The surface in play here is a continuous patch on a Big-1 domain-containing protein from Pseudomonadota, made up of strand residues and the loops beside them. The starting binder is an antibody Fv that lays both of its chains, VH and VL, across that patch. Every structure and every outcome below was computed by a structure prediction model and none was tested in an assay, so whether any of these designs really binds is unknown.

Target sequence: MSYVSPENSKILYGSKPQVLADGTHAAVIKIRLRDHWNRPVSGRQTEIIADVPTAQITQPGPTDNEGLALAYVRSTVPGPVNVTARVLPIGQVIA

Starting binder, VH then VL: VH: DVKLQESGGGLVQPGGSLKLSCAASGFTFSSYDMSWVRQTPEKRLEWVAYIHSSGAFTYYPDTVKGRFTISRDNAKNTLYLQMNSLKEDTAMYYCARHGESNGETIPMDVWGAGTTVTVSS VL: DIQMTQSPSSLSASLGGKVTITCKASQDVYKYVAWYQHKPGKGPRLLIHYASKLQPGIPSRFSGSGSGRDYSFSISNLEPEDIATYYCLQNNYLLTFGGGTKLEIK

Here is the predicted structure of the unmutated complex.
């Protein structure tokens, strides 16, 4: 039974993605979930939330045995995009 | 006027099935995660099902996993709970909305008044 | 599973007084604790989420605090409308309620 620690979990890569505004190229977002003892949390679903409505997000699958999951962000509008992750079902926000 | 209204409760025999409905109004139903929570005769509150706003992700506690199925019809603004193989499930059943503020989920910020399910042998 | 141990199970207090209810989680829940008021014949009402954030429309005489495994909820200036059962909830992983505290006014 694995419980996510928001203090030991983070977006490892892509929390502020640089995205070409062509609607086809995607920035990669890498999420790492860890528990209280800093061990990987596998099989957990997150949802990536962008701060702008123009971002098109391919949501990640459940975390793997290393506690990792990948998501992708595309946009048709130039400008910065900031993302966060929330742990499902009703959980923690990982910055 | 955010409102949730449950229906479909009643008397059912052990091993039977029942499907609850929850009608939502006053908010954009498809934007919110939802849950079912029950209050037992001993006055304990127990969460029994969760569904993501899209319908794509569901979660259950072990006590009902495999017997209960939560679903939603976003076009009809309606949440459902299919309950099968009923046994120690007598309770008042509530539907509840999980709210949102500044990108964060707020647990069960709106509830209905409940519908009663009685399982009698 | 995260267990929430709520104390006391019942309380009796005078109008205008103050009461405090506690919940202890079986492990750290990182402030993902909410407090609900429940009156018979109605659905529960959310008062506080994220340990201390008061919901809109809830009077400031309701308050919450805590971190780690230890959380507290208080009502000051008790009014007759506060007669209810109060529940804590953790939402760190899945959803688990405390056992409830029945508040009576003497």
């Amino acid at each position: 039974m694995s419980y996510v620690s928001p203090e030991n979990s983070k977006i490892l890569y892509g929390s502020k993605p640089q995205v070409l505004a062509d609607g086809t190229h995607a920035a990669v977002i890498k999420i790492r979930l860890r528990d209280h003892w800093n061990r990987p949390v596998s099989g957990r679903q997150t949802e990536i939330i962008a701060d702008v409505p123009t971002a098109q997000i391919t949501q990640p699958g459940p975390t793997d045995n290393e506690g990792l999951a990948l998501a992708y962000v595309r946009s048709t509008v130039p400008g910065p995009v900031n993302v966060t992750a929330r742990v499902l079902p009703i959980g923690q926000v990982i910055a | 006027d955010v409102k949730l209204q449950e229906s479909g409760g009643g008397l059912v025999q052990p091993g039977g099935s029942l499907k609850l409905s929850c009608a939502a109004s006053g908010f954009t139903f498809s934007s919110y995660d939802m849950s079912w929570v029950r209050q037992t005769p001993e006055k304990r509150l127990e969460w029994v099902a969760y569904i993501h706003s899209s319908g794509a992700f569901t979660y259950y506690p072990d006590t009902v996993k495999g017997r209960f199925t939560i679903s939603r019809d976003n076009a009809k603004n309606t949440l459902y709970l299919q309950m099968n193989s009923l046994k120690e499930d007598t309770a008042m059943y509530y539907c509840a909305r999980h709210g949102e503020s500044n990108g964060e989920t707020i647990p069960m910020d709106v509830w209905g008044a409940g519908t009663t399910v009685t399982v009698s042998s | 599973d995260i267990q929430m141990t709520q104390s006391p199970s019942s309380l009796s207090a005078s109008l205008g007084g103050k009461v405090t209810i506690t919940c202890k989680a079986s492990q750290d829940v990182y402030k993902y604790v909410a407090w609900y008021q429940h009156k018979p014949g109605k659905g529960p009402r959310l008062l506080i989420h994220y340990a201390s954030k008061l919901q809109p429309g809830i009077p400031s005489r309701f308050s919450g605090s805590g971190s780690g495994r230890d959380y507290s909820f208080s009502i000051s200036n008790l009014e007759p409308e506060d007669i209810a059962t109060y529940y804590c909830l953790q939402n760190n992983y899945l959803l688990t309620f405390g056992g409830g505290t029945k508040l009576e006014i003497k």

Residues are numbered sequentially along each chain as shown, not by an antibody numbering scheme.

In the starting model, the target's L88, P89 and I90 form a greasy ridge under the middle of the binder. VH reached it with Y50, H52, F57 and Y59 from CDR-H2 and with H98 and T105 from CDR-H3. Beside the ridge lay two charged target residues: R86, in a salt bridge with VH D33, and E47, hydrogen-bonded to VH H52. VL covered the other side. Its CDR-L1 residues Q27, Y30 and Y32 met the target's Y3, S5, P6 and Q92, while CDR-L3 reached Y3, R44, P89, I90 and Q92. This design was the first baseline.

## Round 1: VH H98M

This replacement sat in CDR-H3. After H98M, the binder is predicted to bind much more loosely, so the baseline stayed as it was. H98 had rested against the target's I90. With methionine there, the model no longer settled on a trustworthy placement, so the new contacts can't be read. Methionine is nonpolar and might have been expected to suit I90; the contacts don't explain the size of the predicted loss.

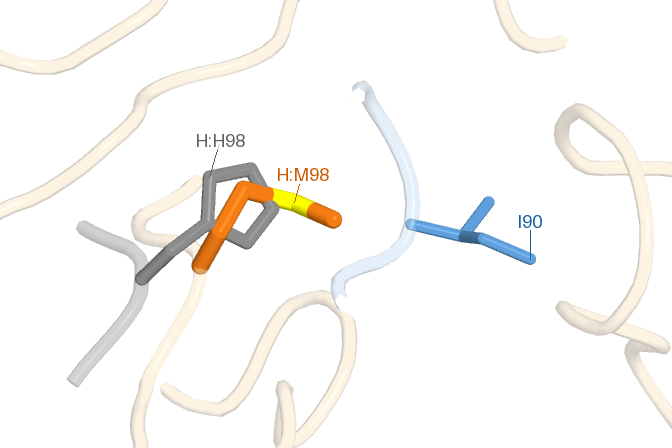
Close-up of VH H98M, with the old side chain in gray, the new one in orange and the target's I90 in blue. These views use one predicted model apiece and draw its polar contacts as dashes; the description keeps to bonds found in a majority of the models.

## Round 2: VL L94T

This replacement sat in CDR-L3. Against the running best, L94T is predicted to leave an essentially unchanged binder, and it was not carried forward. L94 had packed against the target's P89, and the shorter, more polar threonine kept only a trace of that contact. Elsewhere, VL Y30 gained a hydrogen bond to the target's H36, while VL Y32 lost one to the backbone of V93. The leucine's contact probably contributed little on its own.

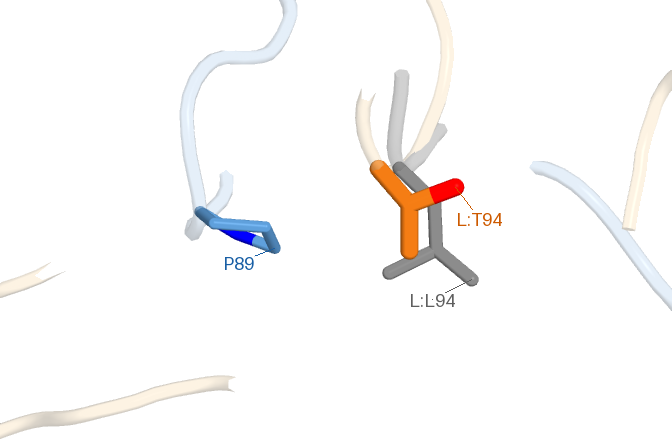
Close-up of VL L94T, with the target's P89.

## Round 3: VH T105H

Here the change was in CDR-H3. In the T105H variant, recognition of the target was predicted to be intact, and the baseline stayed. T105 had touched the target's I90. Histidine turned to R86 instead, packing against it and forming a hydrogen bond. One modest contact seems to have been traded for another of similar worth.

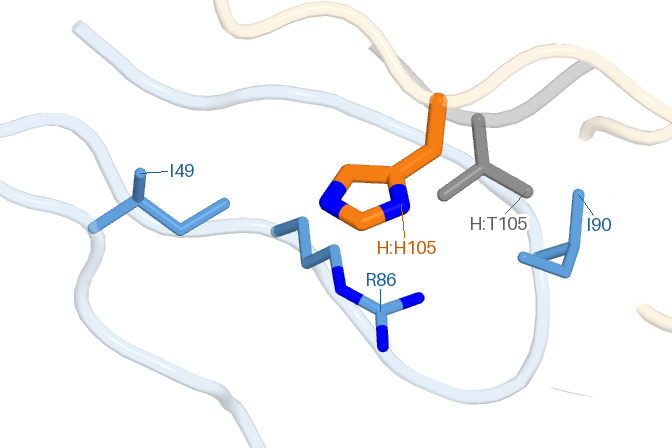
Close-up of VH T105H, with the target's I49, R86 and I90.

## Round 4: VH Y50M

This replacement fell in CDR-H2. Adding Y50M to the binder is predicted to make binding much weaker, and it was dropped. Y50 had packed on the target's P89 and I90, and its side chain had hydrogen-bonded to the backbone of P89. The model found no reliable placement for the methionine variant. Methionine is nonpolar but has neither an aromatic ring nor a hydroxyl, and that may be what was missed.

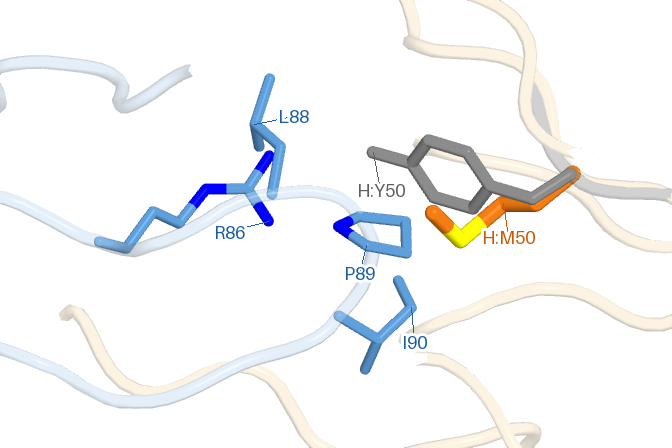
Close-up of VH Y50M, the variant laid onto the earlier design's pose, with the target's R86, L88, P89 and I90.

## Round 5: VL N92Y

This one was in CDR-L3. After N92Y, the binder is predicted to bind about as before, so the baseline was kept. N92 had packed on the target's Q92 and hydrogen-bonded to it. The larger tyrosine packed on both Y3 and Q92, and added hydrogen bonds to H36 and to the backbone of V4. Meanwhile, VL Y30 lost its packing on S5 and P6, and VL D1 lost its backbone hydrogen bond to Y3. The gains and losses may roughly cancel.

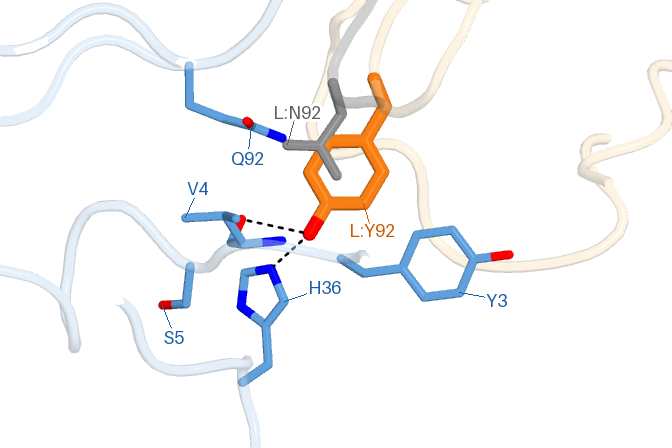
Close-up of VL N92Y, with the target's Y3, V4, S5, H36 and Q92.

## Round 6: VH N102F

This replacement lay in CDR-H3. Against the running best, N102F is predicted to leave a better binder, and it became the new baseline. Neither the asparagine nor the phenylalanine held a steady contact with the target. The only change recorded was elsewhere, where VL Y32 now packed on the target's G91. That is thin evidence, and the contacts don't really explain the gain.

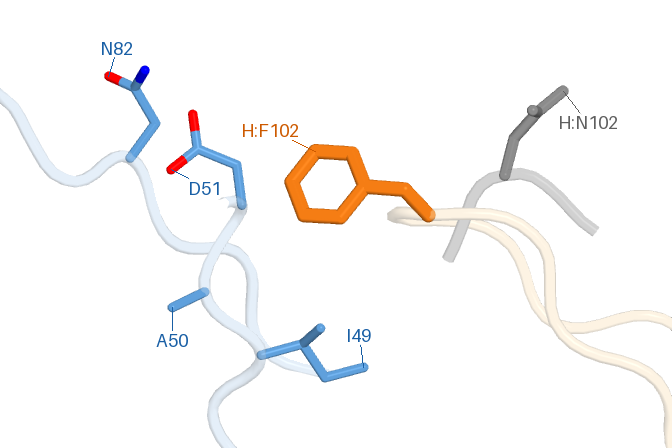
Close-up of VH N102F, with the target's I49, A50, D51 and N82.

## Round 7: VH S53Y

The change was in CDR-H2. In the S53Y variant, recognition of the target was predicted to be intact, no better and no worse, and the baseline stayed. S53 had made no steady contact. Tyrosine packed on the target's E47 and hydrogen-bonded to it. VH H52 already engaged E47, so a second partner there may have added little.

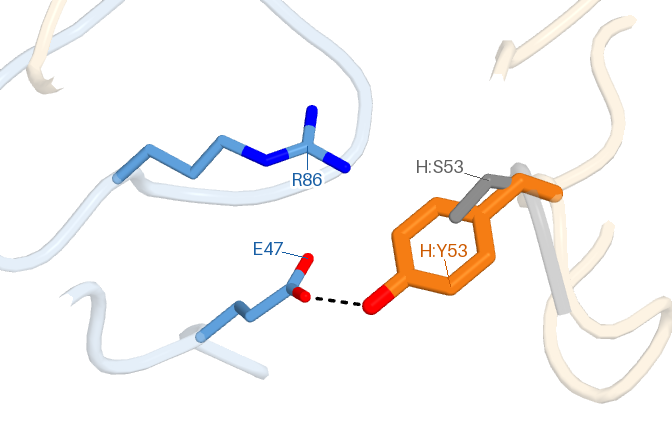
Close-up of VH S53Y, with the target's E47 and R86.

## Round 8: VL Y30R

This replacement was in CDR-L1. Adding Y30R to the binder is predicted to make binding much weaker, and it was set aside. In the baseline, Y30 packed on the target's S5, P6 and E7 and hydrogen-bonded to H36. With arginine, no dependable pose emerged. An acidic neighbor such as E7 might have welcomed a positive charge, but losing the aromatic ring seems to have mattered more.

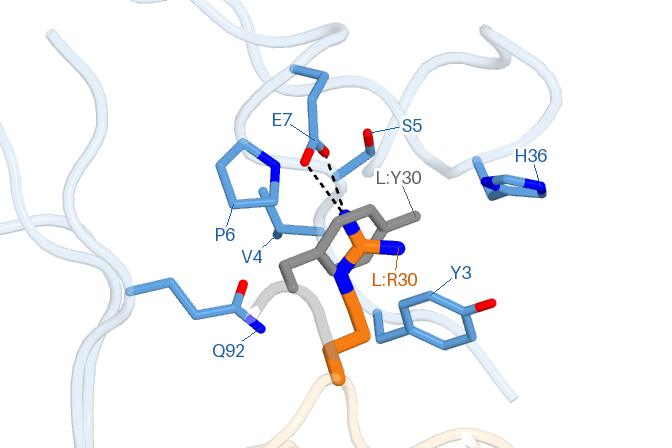
Close-up of VL Y30R, with the target's Y3, V4, S5, P6, E7, H36 and Q92.

## Round 9: VH T105E

This round returned to position 105 in CDR-H3. After T105E, the binder is predicted to bind much more loosely, so the baseline was unchanged. T105 packed on the target's I90, and the glutamate variant had no placement the model could trust. With R86 close by, an acid might have looked attractive, and histidine had been tolerated here. The contacts don't show why glutamate fared so badly.

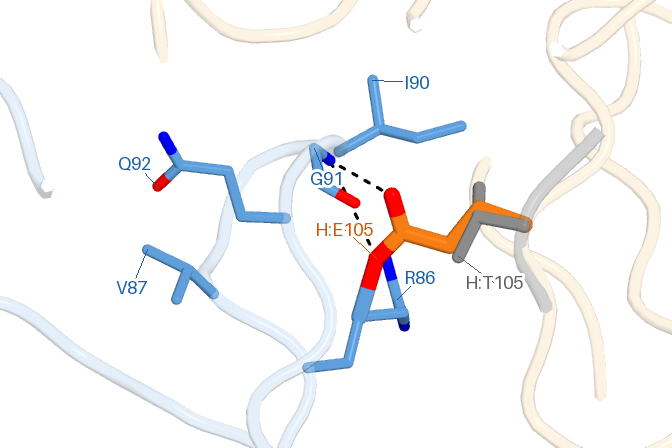
Close-up of VH T105E, with the target's R86, V87, I90, G91 and Q92.

## Round 10: VL Q27I

This replacement was in CDR-L1. Against the running best, Q27I is predicted to leave a far better binder, and it became the new baseline. Both glutamine and isoleucine packed on the target's Y3, but a nonpolar side chain probably suits that aromatic neighbor better. There was also a change at a distance: VH F102, from round 6, now packed on the target's N82, V83 and T84. Two hydrogen bonds disappeared, from VH Y50 to the backbone of P89 and from the backbone of VL D1 to Y3.

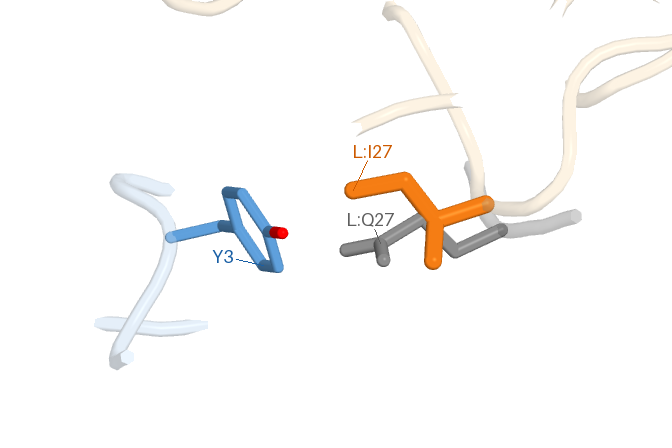
Close-up of VL Q27I, with the target's Y3.

## Round 11: VH Y59Q

This replacement was in CDR-H2. In the Y59Q variant, recognition of the target was predicted to be much poorer, and the baseline stood. Y59 lay against the target's L88 and P89. Glutamine left the model without a confident placement. A polar, non-aromatic side chain is likely a poor match for those two greasy residues.

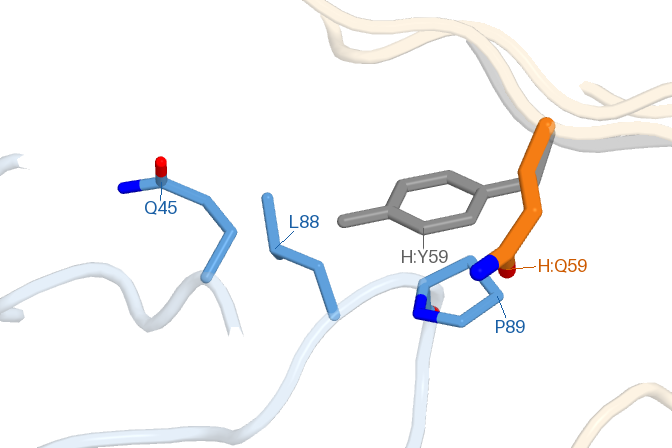
Close-up of VH Y59Q, the variant laid onto the earlier design's pose, with the target's Q45, L88 and P89.

## Round 12: VH Y59M

The same CDR-H2 position was changed again, this time to a nonpolar residue. Adding Y59M to the binder is predicted to make binding much weaker, and it was not kept. As with glutamine, the packing of Y59 on the target's L88 and P89 gave way to a pose too uncertain to read. Because methionine is nonpolar, greasiness alone seems not to be enough; the aromatic ring itself probably counts.

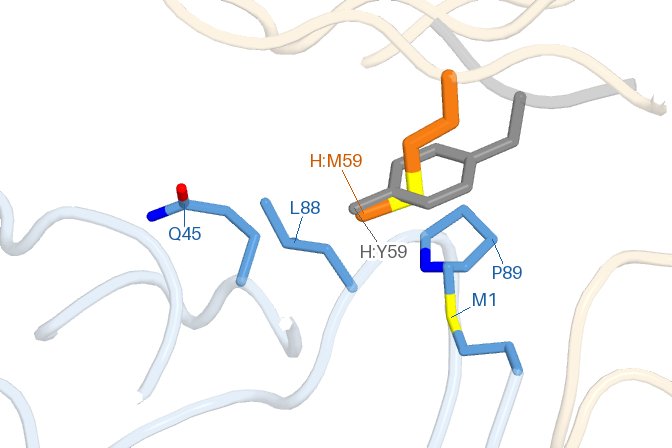
Close-up of VH Y59M, with the target's M1, Q45, L88 and P89.

## Round 13: VH E100R

This replacement, in CDR-H3, reversed a charge. After E100R, the binder is predicted to bind more tightly, and the variant became the new baseline. E100 had only grazed the target's I49, and R100 made no steady contact at all. VH D33 also ended up near the target's E47, a pairing of like charges that shouldn't help. A positive charge in the neighborhood of E47 may be favorable, but the contacts don't establish it.

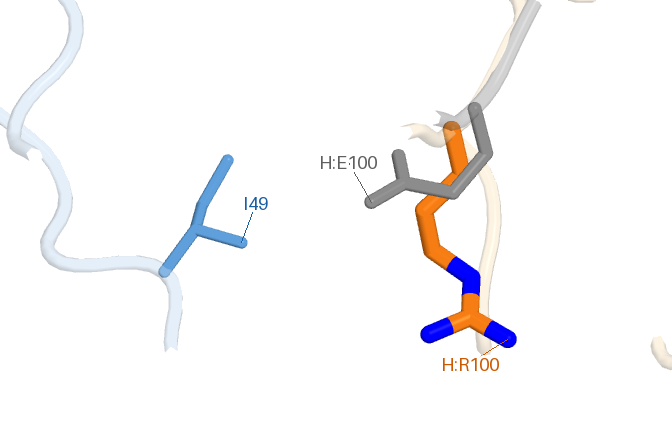
Close-up of VH E100R, with the target's I49.

## Round 14: VH F57Y

This was a conservative change in CDR-H2. Against the running best, F57Y is predicted to leave the binder unchanged, so it was not adopted. Phenylalanine and tyrosine packed on the same two target residues, Q45 and L88. The two side chains are both aromatic and close in size, which probably accounts for the result.

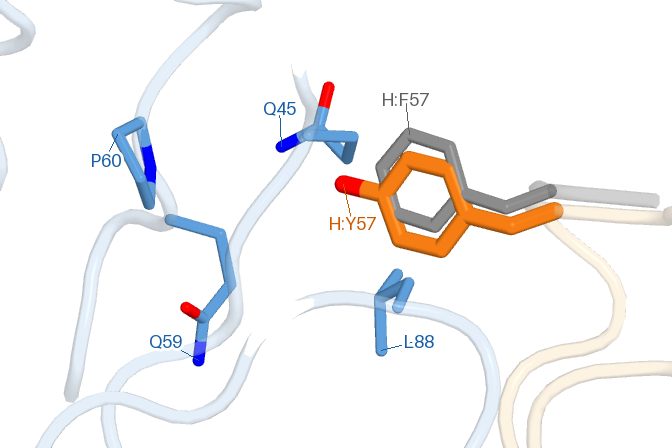
Close-up of VH F57Y, with the target's Q45, Q59, P60 and L88.

## Round 15: VH D33E

This replacement, in CDR-H1, lengthened an acidic side chain. In the D33E variant, recognition of the target was predicted to be intact, and the baseline stayed. Glutamate kept the salt bridge with the target's R86 and also the unfavorable closeness to E47. VH R100 now formed a salt bridge with E47, but came near the like-charged R86. Keeping the negative charge at position 33 was probably what preserved the predicted binding.

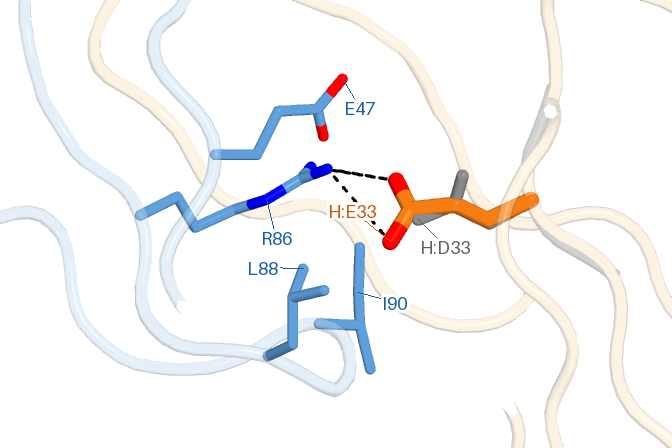
Close-up of VH D33E, with the target's E47, R86, L88 and I90.

## Round 16: VL Y32V

This replacement was in CDR-L1. Adding Y32V to the binder is predicted to make binding much weaker, and the baseline was retained. Valine still packed on the target's Q92, but lost the hydrogen bond Y32 had made to the backbone of V93. VH T105 also stopped packing on R86. Round 2 lost the same V93 bond without a predicted penalty, so the smaller, non-aromatic side chain may matter more.

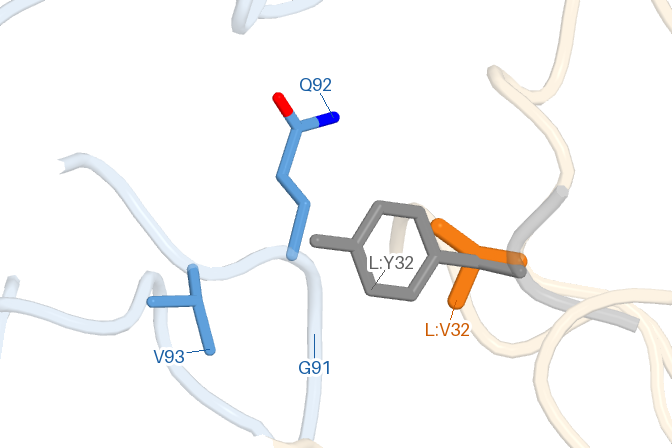
Close-up of VL Y32V, with the target's G91, Q92 and V93.

## The final design

The best design overall was the baseline set in round 13, which carries VH N102F, VL Q27I and VH E100R. It is predicted to bind far better than the starting design.

Final binder, VH then VL: VH: DVKLQESGGGLVQPGGSLKLSCAASGFTFSSYDMSWVRQTPEKRLEWVAYIHSSGAFTYYPDTVKGRFTISRDNAKNTLYLQMNSLKEDTAMYYCARHGRSFGETIPMDVWGAGTTVTVSS VL: DIQMTQSPSSLSASLGGKVTITCKASIDVYKYVAWYQHKPGKGPRLLIHYASKLQPGIPSRFSGSGSGRDYSFSISNLEPEDIATYYCLQNNYLLTFGGGTKLEIK

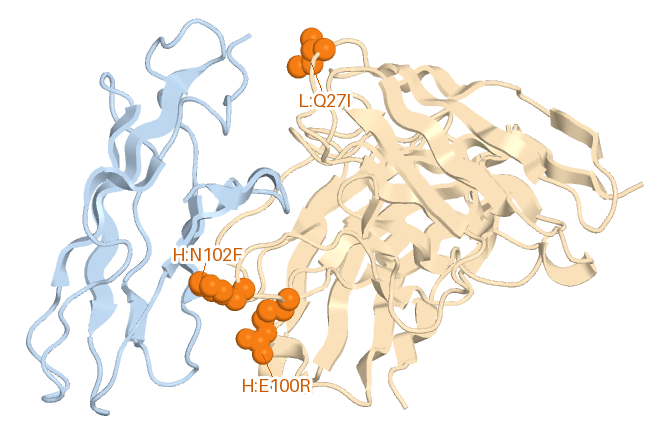
The whole final complex, with the target in pale blue, the binder in pale orange and the side chains that differ from the start as orange spheres.

## What this target wants from a binder

The predictions favor aromatic side chains over the target's L88–I90 ridge. VH Y59 tolerated neither glutamine nor methionine, and Y50 did not tolerate methionine. F57 accepted tyrosine, another aromatic. VH H98, against I90, is also best left alone, though only methionine was tried and the reason is unclear.

On the VL side, the predictions favor keeping tyrosine at 30, near S5, P6 and E7, and at 32, against Q92. Position 27 was predicted to gain from a nonpolar residue facing Y3. An acid at VH 33 suits R86, and either aspartate or glutamate served.

In CDR-H3, phenylalanine at 102 and arginine at 100 were each favored when tried, although their immediate contacts gave little reason. In the final model, F102 packs on I49, A50, D51, N82, V83 and T84, contacts that appeared only in later rounds. Position 105 accepted threonine or histidine, but glutamate is one to avoid.

Finally, extra contacts were no guarantee of a gain. VH S53Y and VL N92Y both added them with no predicted benefit, and VL L94T gave up most of one at no predicted cost.